# Tuning an antibody against an Enterococcus protein

The target is an immunoglobulin-like domain-containing protein from Enterococcus, possibly a single domain of it.

Target sequence: MLEAYGAVLPNEYTIGESYITGKYIGGVAKARIAINGTPQALGGTFDSGLFKYYVGANKIKIDDQVTMTAYDINNRVLESNKSIVVRNNKVGEIDG

Starting antibody Fv: VH: QVQLQQSGPGLVKPSQTLSLTCAISGDSITSTGALWNWIRQSPSRGLEWLGRIDLGENPINDYALSVKSRITINPDTSKNQFSLQLNSVTPEDTAVYYCARQNTSKKASIDIWGQGTLVTVSS VL: DIQMTQSPSSLSASVGDRVTITCRASQTIKKVLAWYQQKPGKAPKLLIYAASKLHSGVPSRFSGSGSGTDFTLTISSLQPEDFATYYCQQNAGMPTFGQGTKVEIK

A model of the two together, with the target as the first chain:
């Protein structure tokens, strides 16, 4: 029995960015984040080992728990609960 | 008042398919604030989340990695019900199975549980 | 996946005792944690969500605290109806549960 493989390697997300970005391996075709446990839209663009997942500039807040789940083209889960590190722009200067 | 009522056989032979149904009253299966889950409990594994359906704005089935090759959860919106099918069962699948509502307004906590169905996998 | 480890696995206590149960996540879940109570032969019931918020109808002797990886459920004065098994659950994504803590009468 063949079992599909795939994983995402997200970059840290900076507050105000429109996309979560990163690398991926294997058969990842789609992703979905959960913000404080609430699942968001299934989507993302996966090409040549790099991905972008749209979130919009104002959806994620600094204190949110954000996780990503990776899916193959048939919507089967390849990796779950991948934590996304959320950061502000600069250390030592607190901007909202 | 929201209630979840489970039905289905309590005995399944190895290699066969486990099938259960969860009927929803007091809420709609298509409610945008709810995710509909199956969870099981056994002495050896404790509480184990199996999967869920979300029929809101972004429909998708999420399945636990441990069972993803064997599990299907289907809605029946006309009956306000959802089902669990777990293929190719072994005695390790013996457990009490629960359907459950995950409430997005409570940080996706599970606020309503079905009554539980003991399913024994034995020859 | 995110593993949840509860401590202790069981404890014995008397009516009126202060009981503390802990739960540790294998990675940060910030405050996205729930506590459940389960009595024999019954389904679990939600007690606490978002680490510290009481679910509707839960007595105020129950409280939750913590953030990140370390969480605590406290029963300030144990009542006869509180003898049960307690579970934590992360729900920051695809849910996982702790192994449970059984609270028994001494």

The site combines target strand residues, including Arg32, Thr67, Tyr71, Ser80 and Asn81, with loop residues such as Asn36 through Ala41 and Ile62 through Gln65. HC and LC mark the antibody's heavy and light chains, and unprefixed residues belong to the target. Numbering is sequential along each chain.

All structures and binding effects here are computed predictions, and none is measured. Each candidate is built from and compared with the reference, the best design so far, which is initially the starting antibody.

## HC Ile60 to Val, LC Gly93 to Gln

Problem: What follows from trimming HC Ile60 to Val in CDR-H2 while enlarging LC Gly93 to Gln in CDR-L3?

Solution: The candidate is predicted to bind far worse. In the reference, HC Ile60 rests against Arg32, Leu42 and Tyr71, while LC Gly93 grazes Ala34, Gly37, Thr67 and Asn81. Lost packing or new crowding could be responsible, but no reliable pose emerges.

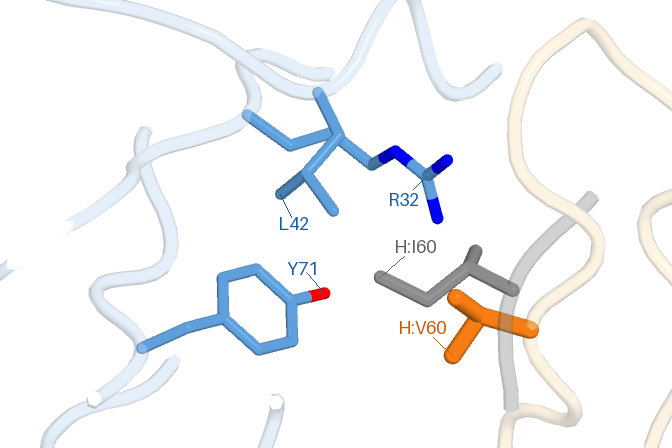
HC Ile60 to Val beside Arg32, Leu42 and Tyr71, with the old side chain gray, the new one orange and target residues blue. Dashes in these pictures mark polar contacts in a single prediction; only those that persist from model to model count as bonds in the text.

## HC Asn61 to Thr, LC Val32 to Ile

Problem: How do HC Asn61 to Thr in CDR-H2 and LC Val32 to Ile in CDR-L1 fare?

Solution: The pair is predicted to be neutral, so the reference stays. LC Ile32 meets Asn36 and Gln65 as valine does, suggesting room for an extra carbon. HC position 61 loses a faint contact with Asn75, and HC Lys107 leaves Asn36.

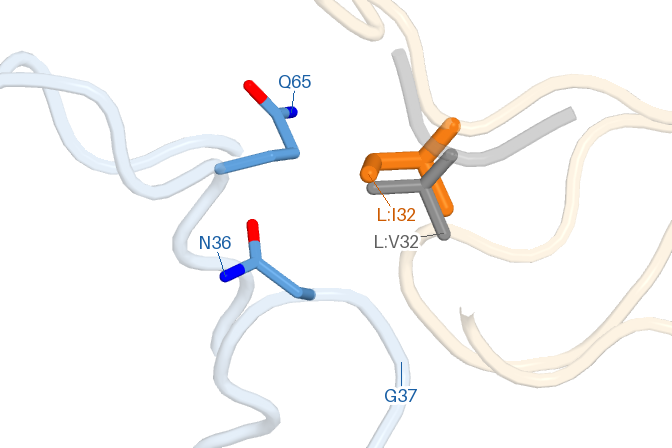
LC Val32 to Ile near Asn36, Gly37 and Gln65.

## LC Val32 to Thr, LC Ala92 to Leu

Problem: What if LC Val32 to Thr accompanies LC Ala92 to Leu in CDR-L3?

Solution: The modelled interaction gets much weaker, with no dependable pose. The reference's LC Ala92 lies against Gln65 and hydrogen-bonds through its backbone to Thr67. Leucine may obstruct this close approach, or threonine's hydroxyl may suit the packing against Asn36 and Gln65 poorly.

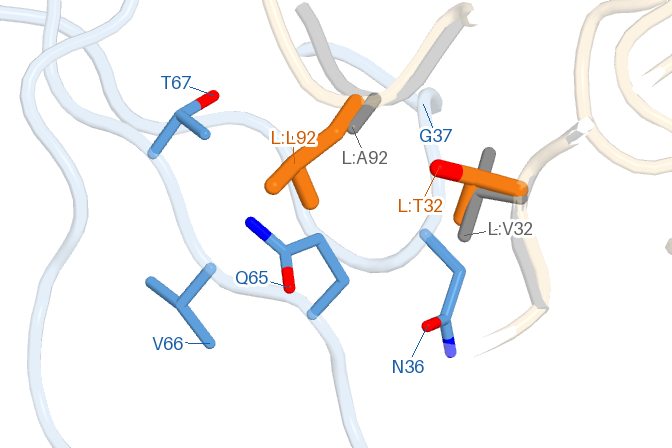
LC Ala92 to Leu and LC Val32 to Thr, overlaid on the reference pose near Asn36, Gln65 and Thr67.

## HC Asp54 to Asn, HC Ala108 to Pro

Problem: What comes of HC Asp54 to Asn in CDR-H2 with HC Ala108 to Pro in CDR-H3?

Solution: Predicted binding is about the same, and neither mutation is kept. Uncharged HC Asn54 loses the salt bridge to Arg32, while HC Pro108 brushes Asn36 instead of resting on Gly37. Among other shifts, the HC Pro59 backbone gains a hydrogen bond to Arg32, which may compensate.

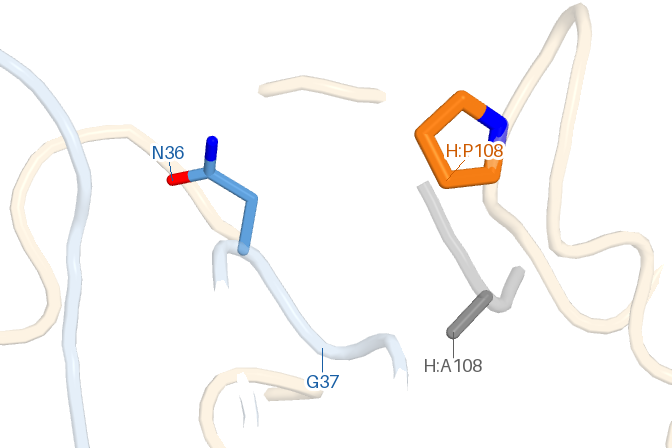
HC Ala108 to Pro beside Asn36 and Gly37.

## HC Leu35 to His, HC Ile60 to Asn

Problem: How does the site respond to HC Leu35 to His in CDR-H1 plus HC Ile60 to Asn?

Solution: This candidate is predicted to bind worse. Polar groups replace the hydrocarbon that HC Leu35 lays on Pro39 and HC Ile60 on Arg32, Leu42 and Tyr71. Nonpolar packing plausibly suffers, though the new pose is uncertain.

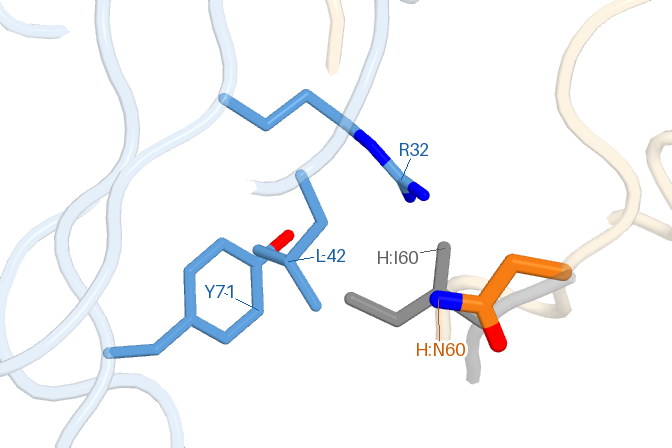
HC Ile60 to Asn with Arg32, Leu42 and Tyr71.

## LC Ala92 to Tyr, LC Met94 to Gln

Problem: Within CDR-L3, what do LC Ala92 to Tyr and LC Met94 to Gln do?

Solution: They are predicted to be strongly deleterious, and the complex cannot be placed confidently. Tyrosine may be too bulky beside Gln65 and Thr67. Glutamine may also be a poor substitute for nonpolar methionine against Thr69, Val77 and Ser80.

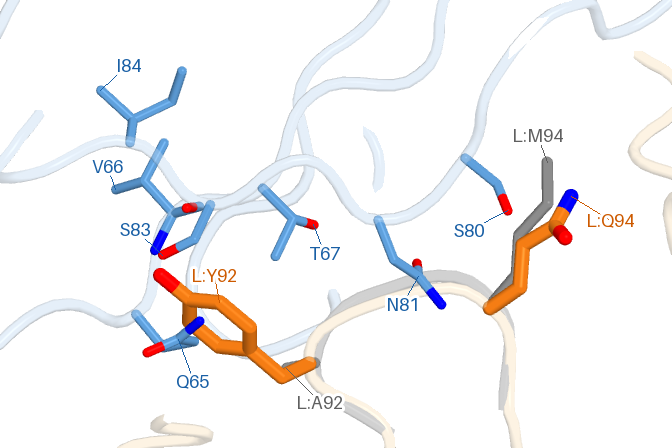
LC Ala92 to Tyr and LC Met94 to Gln, overlaid on the reference pose near Gln65, Thr67, Ser80 and Asn81.

## LC Gly93 to Arg

Problem: What does LC Gly93 to Arg do alone?

Solution: The modelled interaction becomes far weaker, leaving no trustworthy pose. Even without a side chain, glycine skims Thr67 and Asn81. There is probably no room for a long one, which would also fit the earlier glutamine result.

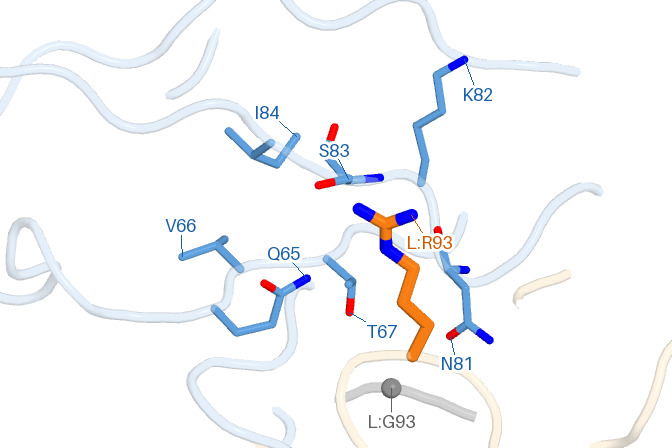
LC Gly93 to Arg, overlaid on the reference pose near Gln65, Thr67 and Asn81.

## HC Leu35 to Asp, LC Gln27 to Phe

Problem: How does HC Leu35 to Asp fare alongside LC Gln27 to Phe in CDR-L1?

Solution: The candidate is predicted to bind much worse, and its pose is unresolved. Aspartate would set a charge against the nonpolar ring of Pro39. Phenylalanine cannot reproduce the hydrogen bond from LC Gln27 to the Asn81 backbone. Either could matter.

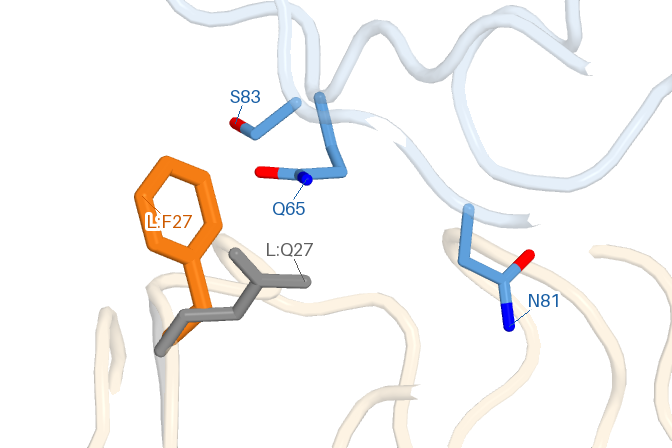
LC Gln27 to Phe, overlaid on the reference pose near Gln65, Asn81 and Ser83.

## HC Ile60 to His, LC Ile29 to Leu

Problem: What follows from HC Ile60 to His with LC Ile29 to Leu in CDR-L1?

Solution: The candidate is predicted to bind far better and becomes the reference. HC His60 keeps Arg32 and exchanges Leu42 and Tyr71 for Pro39, perhaps because its flat ring fits against arginine and proline. LC position 29 still only grazes Gln65, but the neighboring LC Lys30 gains a backbone hydrogen bond to that residue, so either mutation may contribute. The HC Asp54 salt bridge to Arg32 disappears and again seems dispensable.

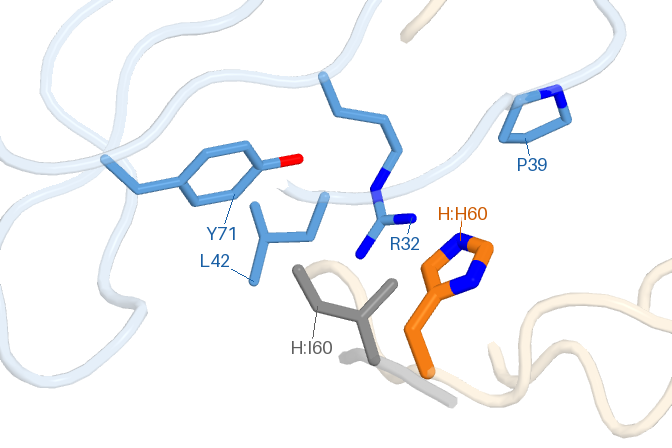
HC Ile60 to His among Arg32, Pro39, Leu42 and Tyr71.

## LC Asn91 to Ser, LC Met94 to Trp

Problem: What happens when CDR-L3 takes LC Asn91 to Ser and LC Met94 to Trp?

Solution: The modelled interaction gets stronger, and both mutations carry forward. LC Ser91, like asparagine, just brushes Asn36 and Gly37. LC Trp94 retains Val77 and Ser80, leaves Thr69, and packs against Asn81 in place of a backbone hydrogen bond. Its broad ring may outweigh the loss of framework hydrogen bonds to Tyr71, Val77 and Asn81, although its effect is not isolated.

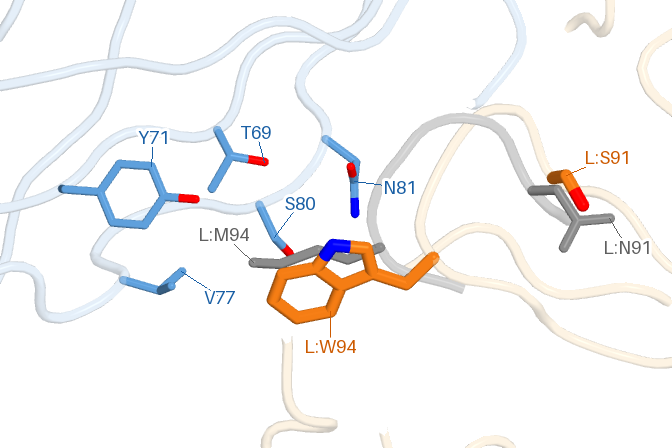
LC Met94 to Trp and LC Asn91 to Ser, with Thr69, Val77, Ser80 and Asn81.

## HC Asn58 to Gln, LC Ala92 to Thr

Problem: What is the effect of HC Asn58 to Gln in CDR-H2 plus LC Ala92 to Thr?

Solution: The pair is predicted to be highly deleterious, with no credible pose. Lengthening HC Asn58 could disturb its fit on Gln40 and Ala41, while branched threonine could crowd the spot where LC Ala92 meets Gln65 and Thr67.

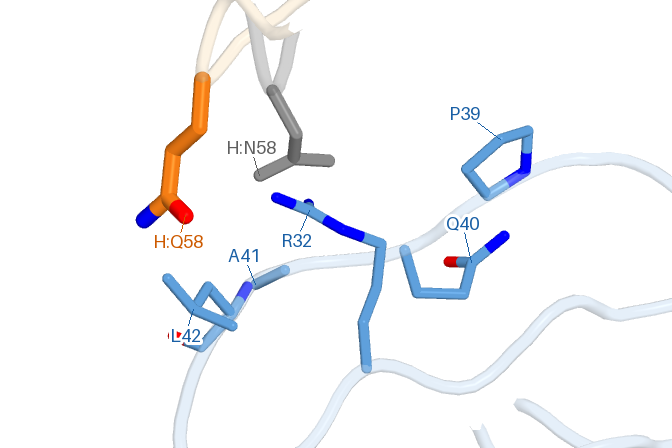
HC Asn58 to Gln, overlaid on the reference pose near Arg32, Gln40 and Ala41.

## LC Val32 to Ala

Problem: How does LC Val32 to Ala fare by itself?

Solution: It is predicted to bind far worse. Although no firm pose is available, alanine is probably too short to fill valine's space against Asn36 and Gln65, which the tolerated isoleucine does reach.

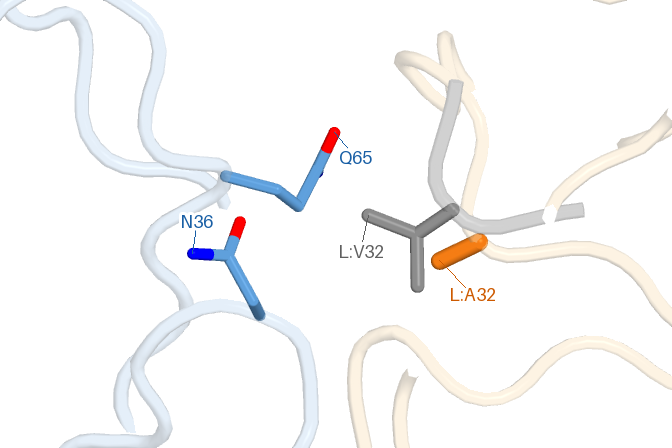
LC Val32 to Ala beside Asn36 and Gln65.

## HC His60 to Gly, HC Ala108 to Gly

Problem: What results from HC His60 to Gly together with HC Ala108 to Gly?

Solution: The modelled interaction weakens sharply. HC Gly60 loses Pro39 and scarcely reaches Arg32, while HC Gly108 gives up Gly37 and only skims Asn36. A new hydrogen bond between the backbones of LC Ser91 and Gly37 apparently cannot offset the missing packing and added flexibility.

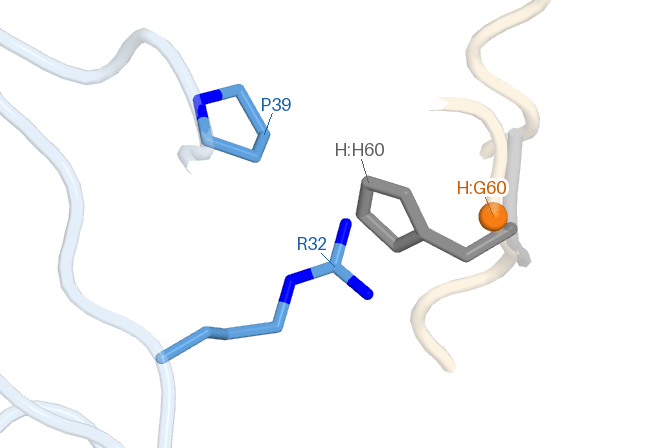
HC His60 to Gly beside Arg32 and Pro39.

## LC Val32 to Tyr, LC Ala92 to Ile

Problem: What do LC Val32 to Tyr and LC Ala92 to Ile do together?

Solution: Predicted binding is much worse, and the antibody has no convincing placement. Both original residues already lie against Gln65, so enlarging them may overfill that part of the interface.

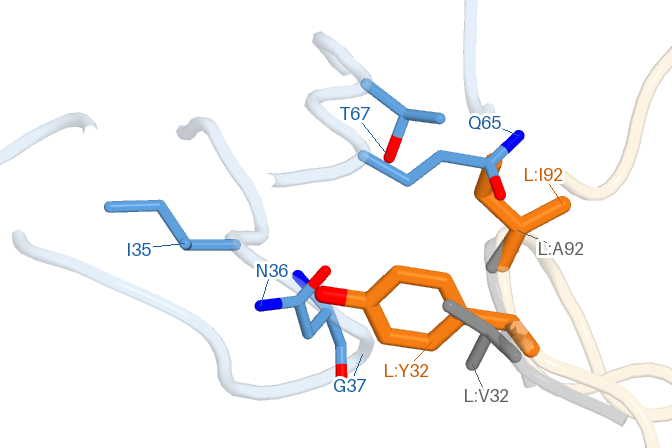
LC Ala92 to Ile and LC Val32 to Tyr, overlaid on the reference pose near Asn36, Gln65 and Thr67.

## HC Thr104 to Asn

Problem: In CDR-H3, what comes of HC Thr104 to Asn?

Solution: The mutation is predicted to be neutral and is not adopted. Asparagine preserves the packing against Thr38 and adds a hydrogen bond to it, while HC Gln102 bonds to the Gly37 backbone. These bonds may merely repay the cost of taking polar groups out of water.

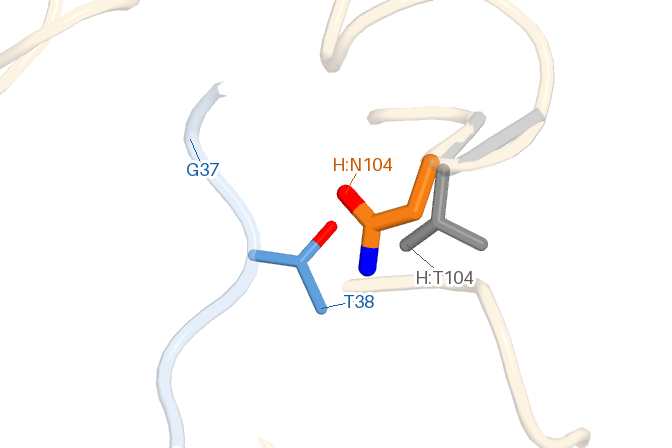
HC Thr104 to Asn near Gly37 and Thr38.

## HC Lys107 to Tyr, LC Leu29 to Ile

Problem: What if HC Lys107 to Tyr in CDR-H3 accompanies the reversion LC Leu29 to Ile?

Solution: The modelled interaction is essentially unchanged, and the reference stands. Tyrosine leans on Asn36 as lysine does. LC Ile29 remains marginal at Gln65, while LC Lys30 loses its backbone bond there and gains packing against Asp64. This hints that HC His60 drives the earlier large gain, though tyrosine could mask a cost of the reversion.

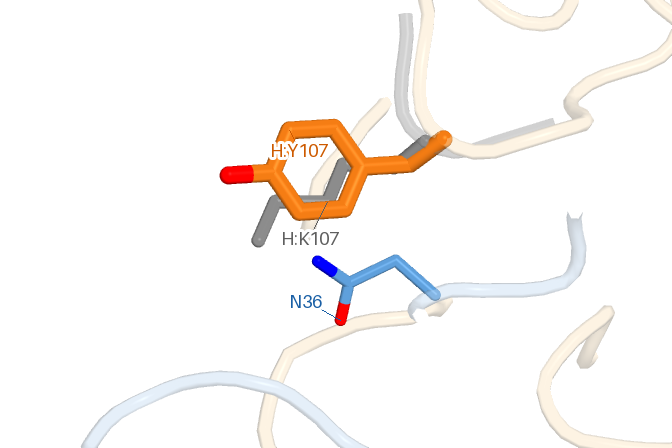
HC Lys107 to Tyr beside Asn36.

## HC Ala108 to Thr

Problem: How does the site respond to HC Ala108 to Thr?

Solution: The mutation is predicted to be beneficial and enters the reference. Threonine keeps alanine's contact with Gly37, extends to Thr38 and hydrogen-bonds to the Asn36 backbone. A compact side chain with a hydroxyl seems to suit this loop, offering a bond that alanine, proline and glycine cannot make in the same way.

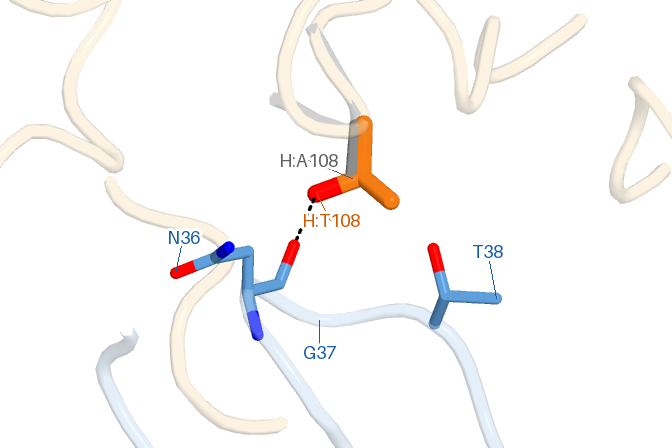
HC Ala108 to Thr with Asn36, Gly37 and Thr38.

## HC Leu35 to Phe, HC Thr104 to Asn

Problem: What happens when HC Leu35 to Phe joins HC Thr104 to Asn?

Solution: The candidate is predicted to bind far worse. HC Phe35 touches Thr38 as well as Pro39, and HC Asn104 again bonds to Thr38. However, HC Thr108 loses Thr38, HC Lys107 loses Asn36, and LC Trp94 loses Asn81. Asparagine's earlier neutrality casts suspicion on phenylalanine's bulk, but that comparison predates HC Thr108.

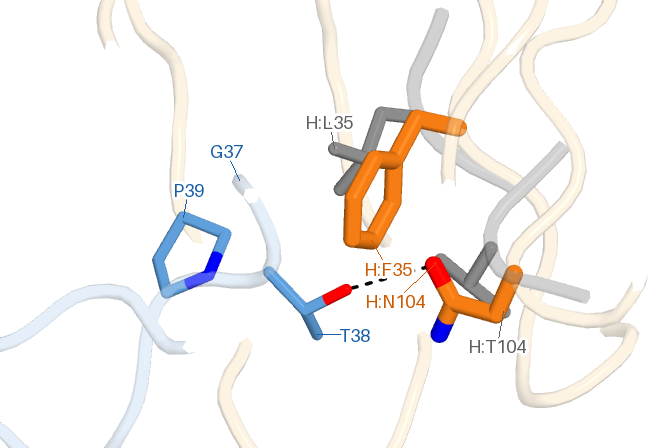
HC Leu35 to Phe and HC Thr104 to Asn, with Gly37, Thr38 and Pro39.

## The final design

The best design is the candidate that introduces HC Ala108 to Thr. It also carries HC Ile60 to His, LC Ile29 to Leu, LC Asn91 to Ser and LC Met94 to Trp. Its interface is modelled confidently, and it is predicted to bind far better than the start.

Final sequence: VH: QVQLQQSGPGLVKPSQTLSLTCAISGDSITSTGALWNWIRQSPSRGLEWLGRIDLGENPHNDYALSVKSRITINPDTSKNQFSLQLNSVTPEDTAVYYCARQNTSKKTSIDIWGQGTLVTVSS VL: DIQMTQSPSSLSASVGDRVTITCRASQTLKKVLAWYQQKPGKAPKLLIYAASKLHSGVPSRFSGSGSGTDFTLTISSLQPEDFATYYCQQSAGWPTFGQGTKVEIK

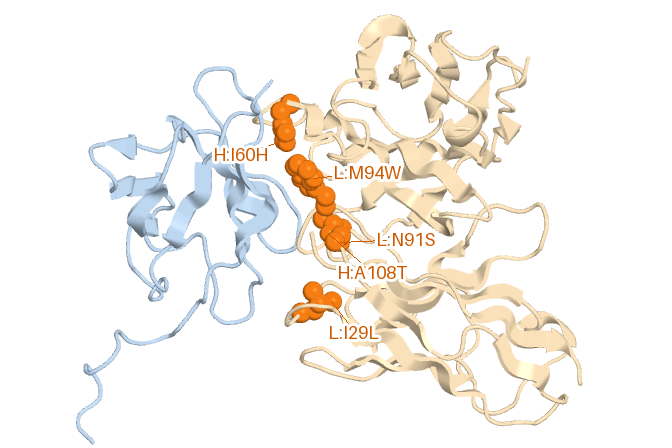
The final complex, with the target pale blue, the antibody pale orange and side chains that differ from the start as orange spheres.

## What this target wants

On the heavy chain, the predictions favor a close fit around Arg32 and the Asn36 through Pro39 loop. That means a compact ring at HC His60, a moderate aliphatic side chain at HC Leu35, and a small hydrogen-bond donor at HC Thr108.

On the light chain, they favor valine or isoleucine at LC position 32 against Asn36, and a broad aromatic LC Trp94, tested together with LC Ser91, over Ser80 and Asn81. LC Thr28 and LC Lys30 supply hydrogen bonds to the loop containing Gln65. LC Ala92 and LC Gly93 appear best left small, although every replacement of LC Ala92 comes with another mutation.

The predictions argue against crowding those small residues, shrinking LC Val32, replacing HC Leu35 with polar or bulkier groups, or reducing both HC positions 60 and 108 to glycine. Overall, they favor preserving snug packing, since an extra hydrogen bond does not by itself ensure stronger modelled binding.